# Substitutions in an antibody Fv against a Rhodococcus erythropolis protein

The target was the uncharacterized 11.0 kDa protein in the thcB-thcC intergenic region of Rhodococcus erythropolis.

Target sequence: MYRVTIVYNHPADPAAFDEHYSSKHVPLVQQIPSVKRFAAGKCDSLDGNPPSAYALAQLYFESKAEAGQAFASPEGQNAAADVANFASGGVTMLFTDEETVLP

Starting Fv, numbered sequentially along each chain: VH: EVQLVQSGAEVKKPGASVKVSCKASGYTDTKYFIHWVRQAPGQGLEWIGGINLDGDNIVYRRKFQGRVTMTADTSTSTVYMELSSLRSEDTAVYYCARRDGKYDLHVWGQGTLVTVSS VL: DVQVTQSPSSLSASVGDRVTITCRSSQSVSNFNFFNSLSWYLHKPGKAPQLLIYEASKRASGVPDRFSGSGSGTDFTLTISSLQPEDFATYYCMQDFFMLFTFGQGTKVEIK

The predicted pose of the binder on its target:
């Protein structure tokens, strides 16, 4: 499957990030067409140090073409525009043609 | 094809407010954003902010936050930008613009001249 | 926030000249396909801006092939291979970062 990872850097106000993400941003992302799986979580670390990023989201599509069409859609644009309202630390998108090695 | 048509020129005094409209015509989904960009005389293009046609998702450039209010009338496919506490440096042509598919700002309104003078 | 700087701020050229305009962004353009892209616009007095190049290097519909864009990361270039009379205008680069748009200050291309 084709995986899109959204990496959120540490925001100026983590409580405001969390509230906006769950109450406003998630519903917008759920309207994006062709998404097969949507998962998100705050980052942690195995060594007790602050993690390099604050949170991750992952969107799964059947193909690169479907991901491209989804982000070009009005719903994709609407969700992307909302990122500026909460992601004060910045955001990076990563794209992977994911191969399952171990189910 | 989508077209953006703006309201006519405005003349305002310092301290007043101005409200510019932008009507989208043609096929338009209400989740599309309309953005506002201005150009003061002798200056470059400056993005102000944007709003979707549903009116429920709004982004402002930080410089304008507190002075700009954007609203939408979904039934008429019209968005509004209101700029308050006008100063002479707010004299500019104000454009509305929209992304079209994968393009960046590809569809533009004709522009609205706002003049702020004593 | 994102800062975008163009060079030069103005230039004089003749019809037929090759013109090069550069753009530098404080925010790396890491993915041209989705909400982190650089584009180029042409603007003439009394007219709305016109999109020339999107995703750093792709020509918008109807844009002549004398216009080309290149670059990656933070440094980008617009090239006009053979300047035409209708190309005397002000040119802007713009970075789209999740629907936050930042224009460069512009490059005025004037007749010599």
């Amino acid at each position: 499957m084709y995986r899109v990872t959204i990496v959120y850097n540490h925001p100026a106000d983590p409580a405001a990030f969390d509230e906006h993400y769950s109450s406003k941003h998630v519903p917008l992302v759920q309207q994006i067409p062709s998404v097969k799986r949507f998962a998100a979580g705050k980052c942690d670390s195995l060594d007790g140090n602050p993690p390099s990023a604050y949170a991750l989201a992952q969107l799964y599509f059947e193909s690169k073409a479907e991901a491209g069409q989804a982000f070009a859609s009005p719903e994709g644009q609407n969700a992307a525009a909302d990122v500026a309202n909460f992601a004060s630390g910045g955001v990076t998108m990563l794209f992977t043609d994911e191969e399952t090695v171990l189910p | 094809e989508v077209q953006l048509v703006q309201s006519g020129a405005e003349v305002k005094k310092p301290g007043a407010s101005v409200k510019v409209s932008c009507k989208a015509s043609g096929y338009t989904d209400t989740k599309y954003f309309i953005h506002w960009v201005r150009q003061a005389p002798g200056q470059g293009l400056e993005w102000i902010g944007g709003i979707n046609l549903d009116g429920d998702n709004i982004v402002y450039r930080r410089k304008f936050q507190g002075r700009v209010t954007m609203t939408a009338d979904t039934s008429t496919s019209t968005v509004y930008m209101e700029l308050s506490s006008l100063r002479s440096e707010d004299t500019a042509v104000y454009y509305c613009a929209r992304r079209d598919g994968k393009y960046d700002l590809h569809v533009w309104g004709q522009g609205t001249l706002v003049t702020v003078s004593s | 926030d994102v800062q975008v700087t163009q060079s030069p701020s103005s230039l004089s050229a003749s019809v037929g000249d090759r013109v090069t305009i550069t753009c530098r962004s404080s925010q790396s353009v890491s993915n041209f396909n989705f909400f982190n892209s650089l584009s180029w616009y042409l603007h003439k007095p009394g007219k709305a801006p016109q999109l020339l190049i999107y995703e750093a290097s792709k020509r918008a519909s109807g844009v002549p092939d004398r216009f080309s864009g290149s670059g990656s990361g933070t440094d980008f270039t617009l090239t006009i291979s053979s300047l035409q009379p209708e190309d005397f205008a002000t040119y802007y680069c713009m970075q789209d970062f999740f629907m936050l748009f930042t224009f460069g200050q512009g490059t005025k291309v004037e007749i010599k």

Every structure and binding outcome here was predicted, and nothing was measured.

## Round 1: light F34V

Light F34, in CDR-L1, lay against target A67, G68, F71 and F95. Carrying F34V, the binder was slightly impaired in predicted binding relative to the starting design, which remained the current lead. Valine reached only target F71 and A72, so the smaller hydrophobic surface may explain the cost.

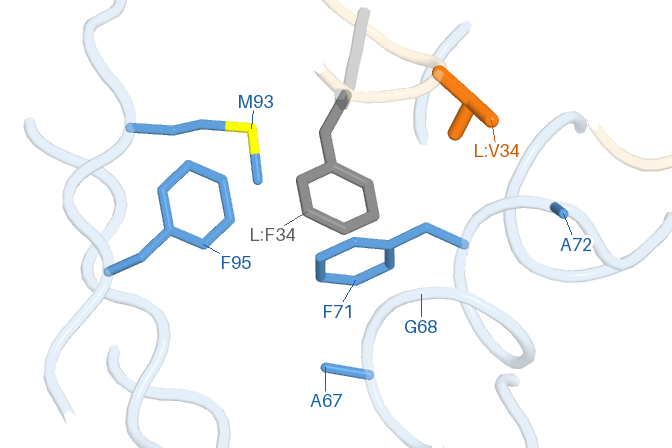
Light F34V, with the old side chain gray, the new one orange and target residues including F71, A72 and F95 blue. The close-ups each come from a single predicted structure, whose polar contacts are dashed; the discussion ignores those that don't recur across predictions.

## Round 2: light F98W

Light F98, in CDR-L3, sat on a hydrophobic patch of target A80, V83, V91 and M93. For the F98W variant, the modelled interface probably bound worse, and the substitution was dropped. Tryptophan touched the same residues, but neighboring light F97 lost target V91, suggesting that the larger ring disturbed the loop.

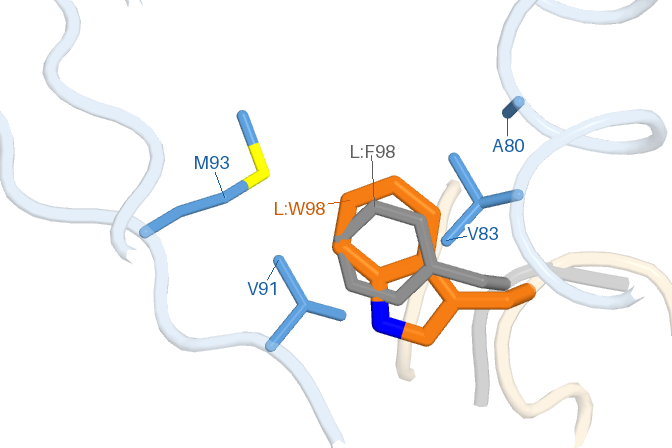
Light F98W beside target A80, V83, V91 and M93.

## Round 3: heavy D29F + heavy N57I

Heavy D29, in CDR-H1, touched target P74 near the similarly charged E75. Heavy N57, in CDR-H2, hydrogen-bonded to target N78 and N85. With both replaced, the current lead was roughly matched as a predicted binder, and it stayed in place.

Phenylalanine found no lasting contact, while isoleucine rested against target L28 and N78. Nonpolar contact and relief of charge repulsion may have offset the lost hydrogen bonds.

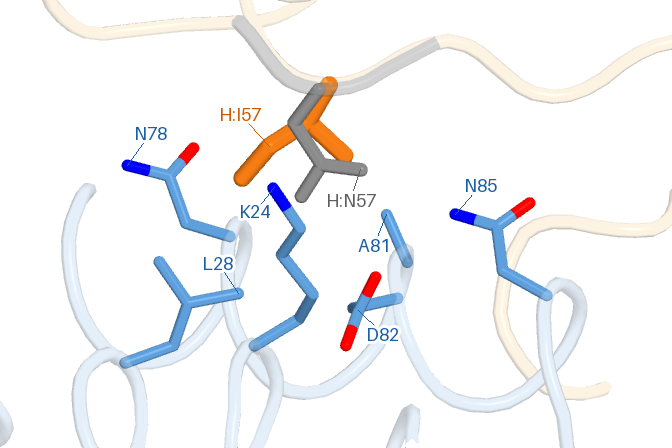
Heavy N57I near target L28, N78 and N85.

## Round 4: heavy Y32H + heavy I58T + light F35L

Heavy Y32 (CDR-H1) touched target P74 and Q77, and the backbone of heavy I58 (CDR-H2) hydrogen-bonded to target N85. Light F35 (CDR-L1) met target F71, G76, Q77 and A80. With these substitutions applied, predicted binding was reduced, and none was kept.

Threonine preserved the backbone bond, histidine retained only target P74, and leucine met target F71 and M93. Heavy G101 also lost its backbone bond to target Q77. Reduced contact with that glutamine may have mattered, but no single substitution could be blamed.

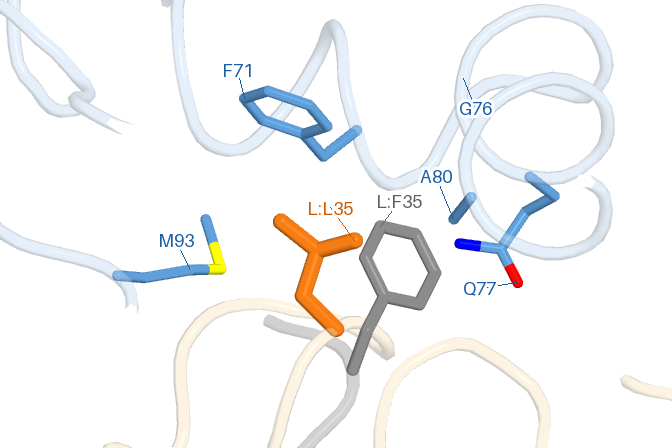
Light F35L among target F71, Q77, A80 and M93.

## Round 5: light F34P

Proline replaced the light F34 ring that spanned target A67, G68, F71 and F95. Carrying F34P, the binder was slightly improved in predicted binding and became the current lead.

Proline touched only target F71, while light N33 picked up target F95. Since valine had fared slightly worse, small size was an unlikely explanation. Proline restricts the backbone and may have held CDR-L1 in a useful shape.

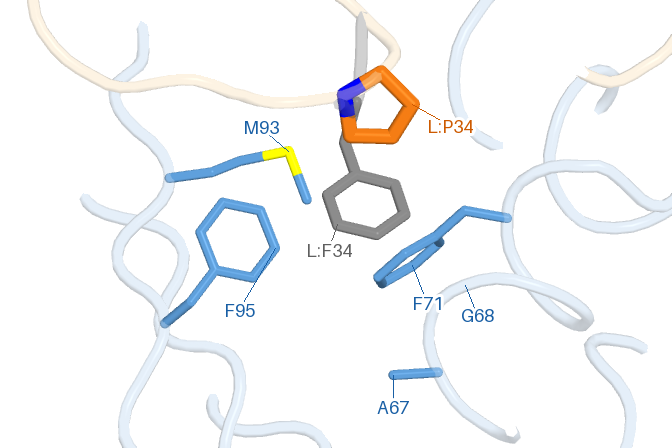
Light F34P with target A67, G68, F71 and F95.

## Round 6: light P34W

Light P34 contacted only target F71. For the P34W variant, the modelled interface bound about as well, and proline was retained. Tryptophan restored contact with target A67, G68 and F95. A broad aromatic face and a constrained backbone may be alternative ways to serve this position, with valine offering neither.

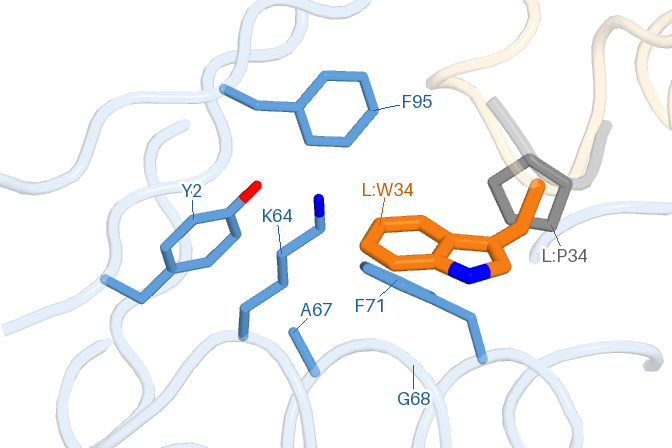
Light P34W facing target A67, G68, F71 and F95.

## Round 7: light N31K + light M99G

Light N31 (CDR-L1) only grazed target T92, M93 and L94, while light M99 (CDR-L3) lay on target Q77 and A81. The pair was predicted to roughly match the current lead and was not adopted. Neither new residue held a target contact, but light P34 gained target M93 and F95. The original side chains were perhaps dispensable, or their loss was compensated.

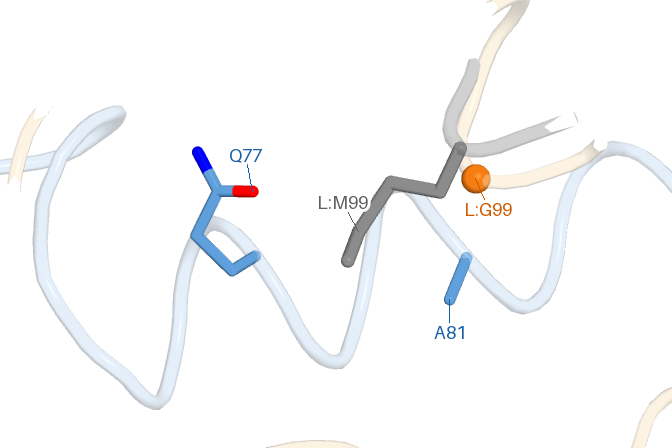
Light M99G next to target Q77 and A81.

## Round 8: heavy K31H + heavy G101L + light F35Q

Heavy K31 (CDR-H1) hydrogen-bonded to target Q31 and touched P74, E75 and N78. Heavy G101 (CDR-H3) skimmed target A72 and Q77, and light F35 met target F71, Q77 and A80. With all three replaced, predicted binding was greatly reduced, and the set was discarded.

Histidine kept only target P74, and leucine met target S73 and P74. Glutamine stayed against target F71 and A80, bonding to the former's backbone, while heavy N57 lost a hydrogen bond to target N78. Placing an amide on a hydrophobic surface may have been costly, though its effect was not isolated.

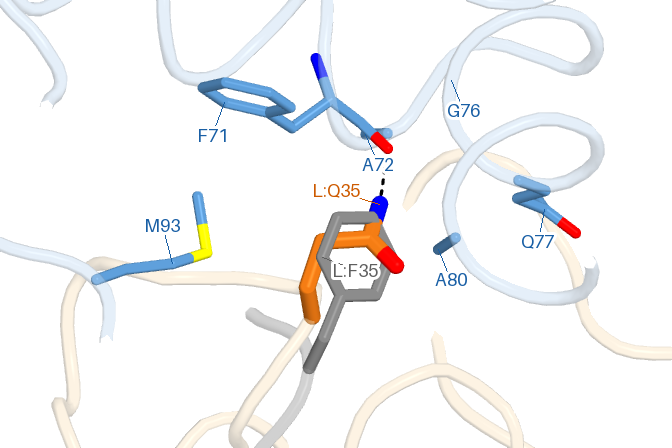
Light F35Q beside target F71, Q77 and A80.

## Round 9: heavy R99Q + light F98M

Heavy R99 (CDR-H3) leaned on target Q77, and light F98 covered target V83, V91 and M93. For this variant, the modelled interface bound far worse, so both original residues stayed.

Glutamine hydrogen-bonded to target Q77 and methionine still covered the hydrophobic patch, although heavy K31 lost its bond to target Q31. The contacts did not readily explain so large a drop. Losing the arginine's charge or the rigid aromatic ring could have contributed.

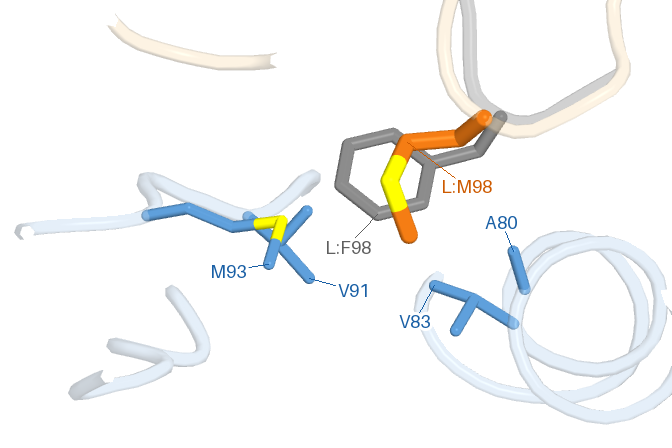
Light F98M against target A80, V83, V91 and M93.

## Round 10: heavy N57R

Heavy N57 hydrogen-bonded to both the backbone and side chain of target N78. Against the N57R variant, the current lead remained by far the better predicted binder. The variant could not be placed reliably on the target, leaving no contacts to interpret. Isoleucine had been tolerated in round 3, so arginine's length or charge was a likelier problem than the missing amide alone.

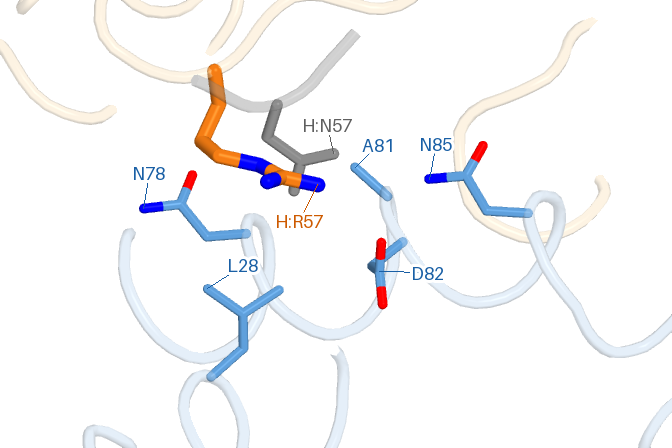
Heavy N57R with target L28, N78, D82 and N85.

## Round 11: light N33M

Light N33, in CDR-L1, rested on target M93 and F95. With N33M applied, predicted binding was reduced, and asparagine was kept. Methionine additionally reached target F71, but light F35 lost target Q77 and light F97 lost target V91. The longer side chain may have gained its contact at its neighbors' expense.

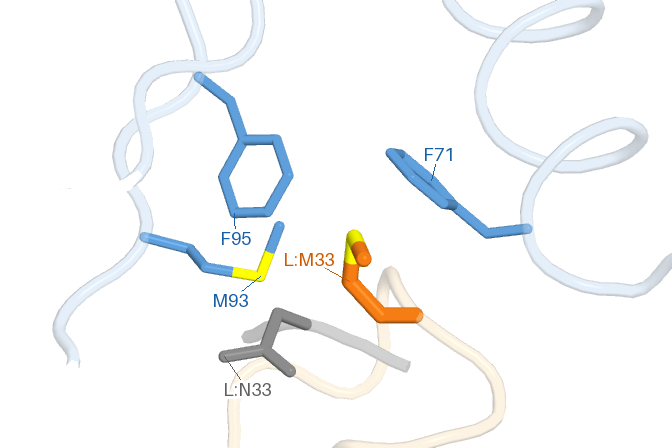
Light N33M near target F71, M93 and F95.

## Round 12: heavy K31H

Heavy K31, which bonded to target Q31 and touched P74, E75 and N78, was now changed alone. Carrying K31H, the binder was impaired in predicted binding, and the current lead stood.

Histidine made the same contacts, so these did not explain the result. Lysine's positive charge may better suit the acidic target E75, since histidine is mostly neutral at physiological pH.

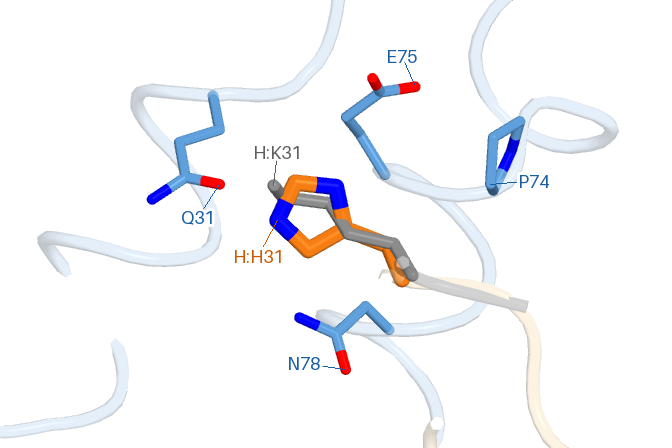
Heavy K31H among target Q31, P74, E75 and N78.

## Round 13: light S30E + light F35L + light A60L

Light S30 (CDR-L1) and light A60 (CDR-L2) had no persistent target contact, while light F35 touched target F71, Q77 and A80. For this variant, the modelled interface bound better, and all three substitutions entered the current lead.

Light L35 met the hydrophobic target residues F71, A80 and M93, and light P34 gained target A72. Light E30 and L60 made no stable contact. Leucine plausibly suited this surface, but it had also been in the losing set of round 4, so the gain could only be assigned to the combination.

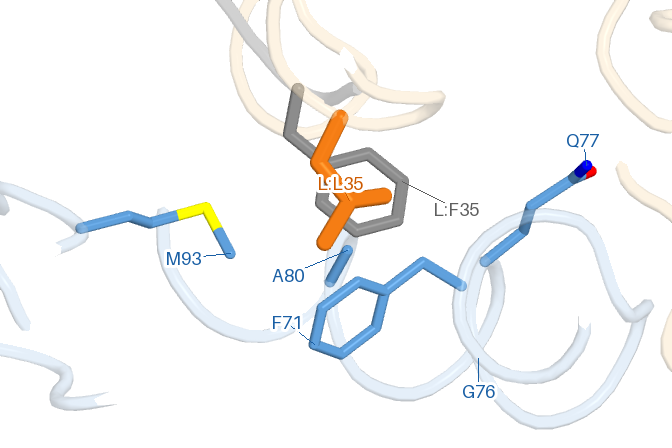
Light F35L alongside target F71, Q77, A80 and M93.

## Round 14: heavy F33W + light M99S

Heavy F33 (CDR-H1) lay on target N78 and A81, and light M99 on target Q77, A80 and A81. After both were replaced, the current lead was still the better predicted binder and was retained.

Tryptophan added contact with target Q77 and a hydrogen bond to N78, while serine kept only target A81. Heavy K31 gained a salt bridge to target E75, but both it and heavy D29 left target P74. The bulkier ring may have displaced CDR-H1, although this was not tested alone.

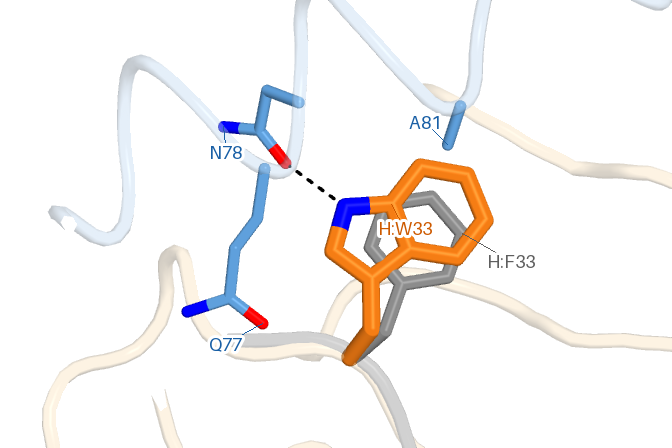
Heavy F33W beside target Q77, N78 and A81.

## Round 15: heavy K102Y + light M99S

Heavy K102, in CDR-H3, merely brushed target A72, while light M99 touched target Q77, A80 and A81. With this pair applied, predicted binding was enhanced, and the variant became the current lead.

Tyrosine lay against target G68 and A72 and hydrogen-bonded to the backbone of target G68 and Q69. Serine again touched only target A81. Small residues leave a helix surface accessible to a flat ring and its hydroxyl, making tyrosine the likelier contributor, though neither substitution was isolated.

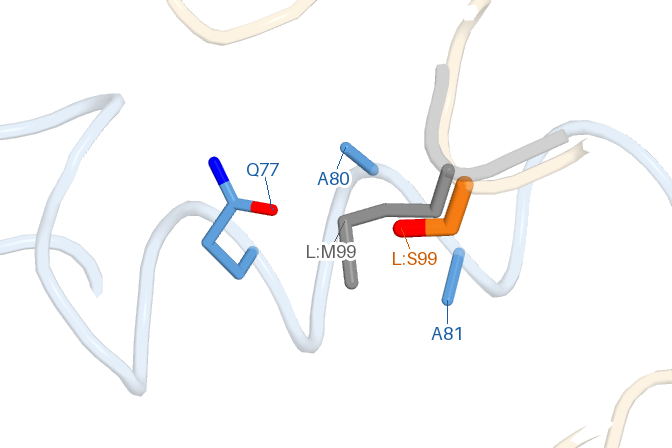
Light M99S near target Q77, A80 and A81.

## Round 16: heavy Y32H + heavy Y102K + light F98L

Heavy Y32 touched target P74, heavy Y102 engaged target G68, Q69 and A72, and light F98 covered target A80, V83, V91 and M93. Carrying these substitutions, the binder was impaired in predicted binding, and they were rejected.

Histidine kept target P74, but lysine gave up the tyrosine's hydrogen bonds and leucine no longer reached target V91. Either loss could have contributed.

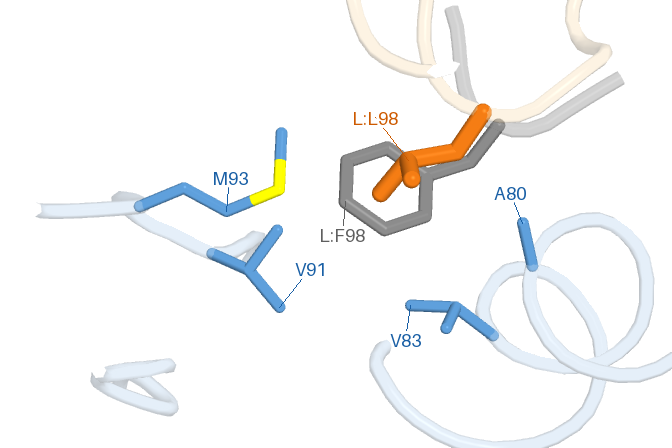
Light F98L facing target A80, V83, V91 and M93.

## Final design

The best design was the lead from round 15, carrying heavy K102Y + light S30E + light F34P + light F35L + light A60L + light M99S. It was predicted to bind far better than the starting Fv, with a confidently modelled interface.

Final sequence: VH: EVQLVQSGAEVKKPGASVKVSCKASGYTDTKYFIHWVRQAPGQGLEWIGGINLDGDNIVYRRKFQGRVTMTADTSTSTVYMELSSLRSEDTAVYYCARRDGYYDLHVWGQGTLVTVSS VL: DVQVTQSPSSLSASVGDRVTITCRSSQSVENFNPLNSLSWYLHKPGKAPQLLIYEASKRLSGVPDRFSGSGSGTDFTLTISSLQPEDFATYYCMQDFFSLFTFGQGTKVEIK

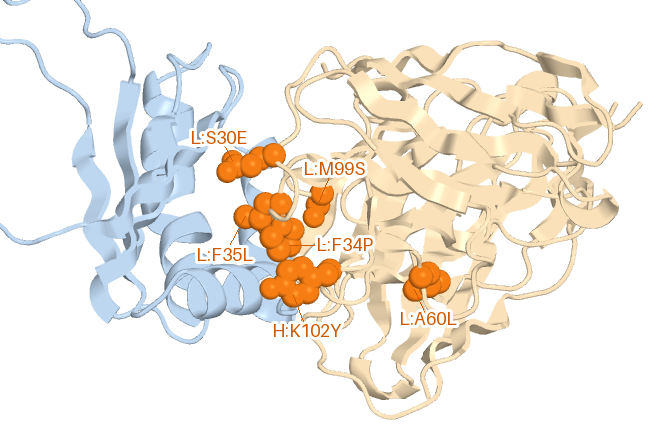
The final complex, with the target pale blue, the binder pale orange and side chains that differ from the start as orange spheres.

## What the predictions favored

On the hydrophobic surface formed by target F71, A80, V83, V91 and M93, the predictions favored phenylalanine at light 98 and a nonpolar residue at light 35, which was leucine in the best combination. Proline or tryptophan served at light 34, and light 99 could be small.

Along the target's helices, the favored design placed heavy Y102 against target G68 and A72, heavy K31 by target Q31 and P74, and heavy R99 on target Q77. Heavy F33 and the compact amides of heavy N52 and N57 surrounded target N78.

The predictions argued most clearly against arginine at heavy 57, followed by histidine at heavy 31 and methionine at light 33. Valine at light 34 was slightly unfavorable, and tryptophan at light 98 was probably unfavorable. Light F35Q, light F98M and heavy R99Q appeared in large losses, but only within combinations. Added bulk or extra contact alone was no assurance of better predicted binding.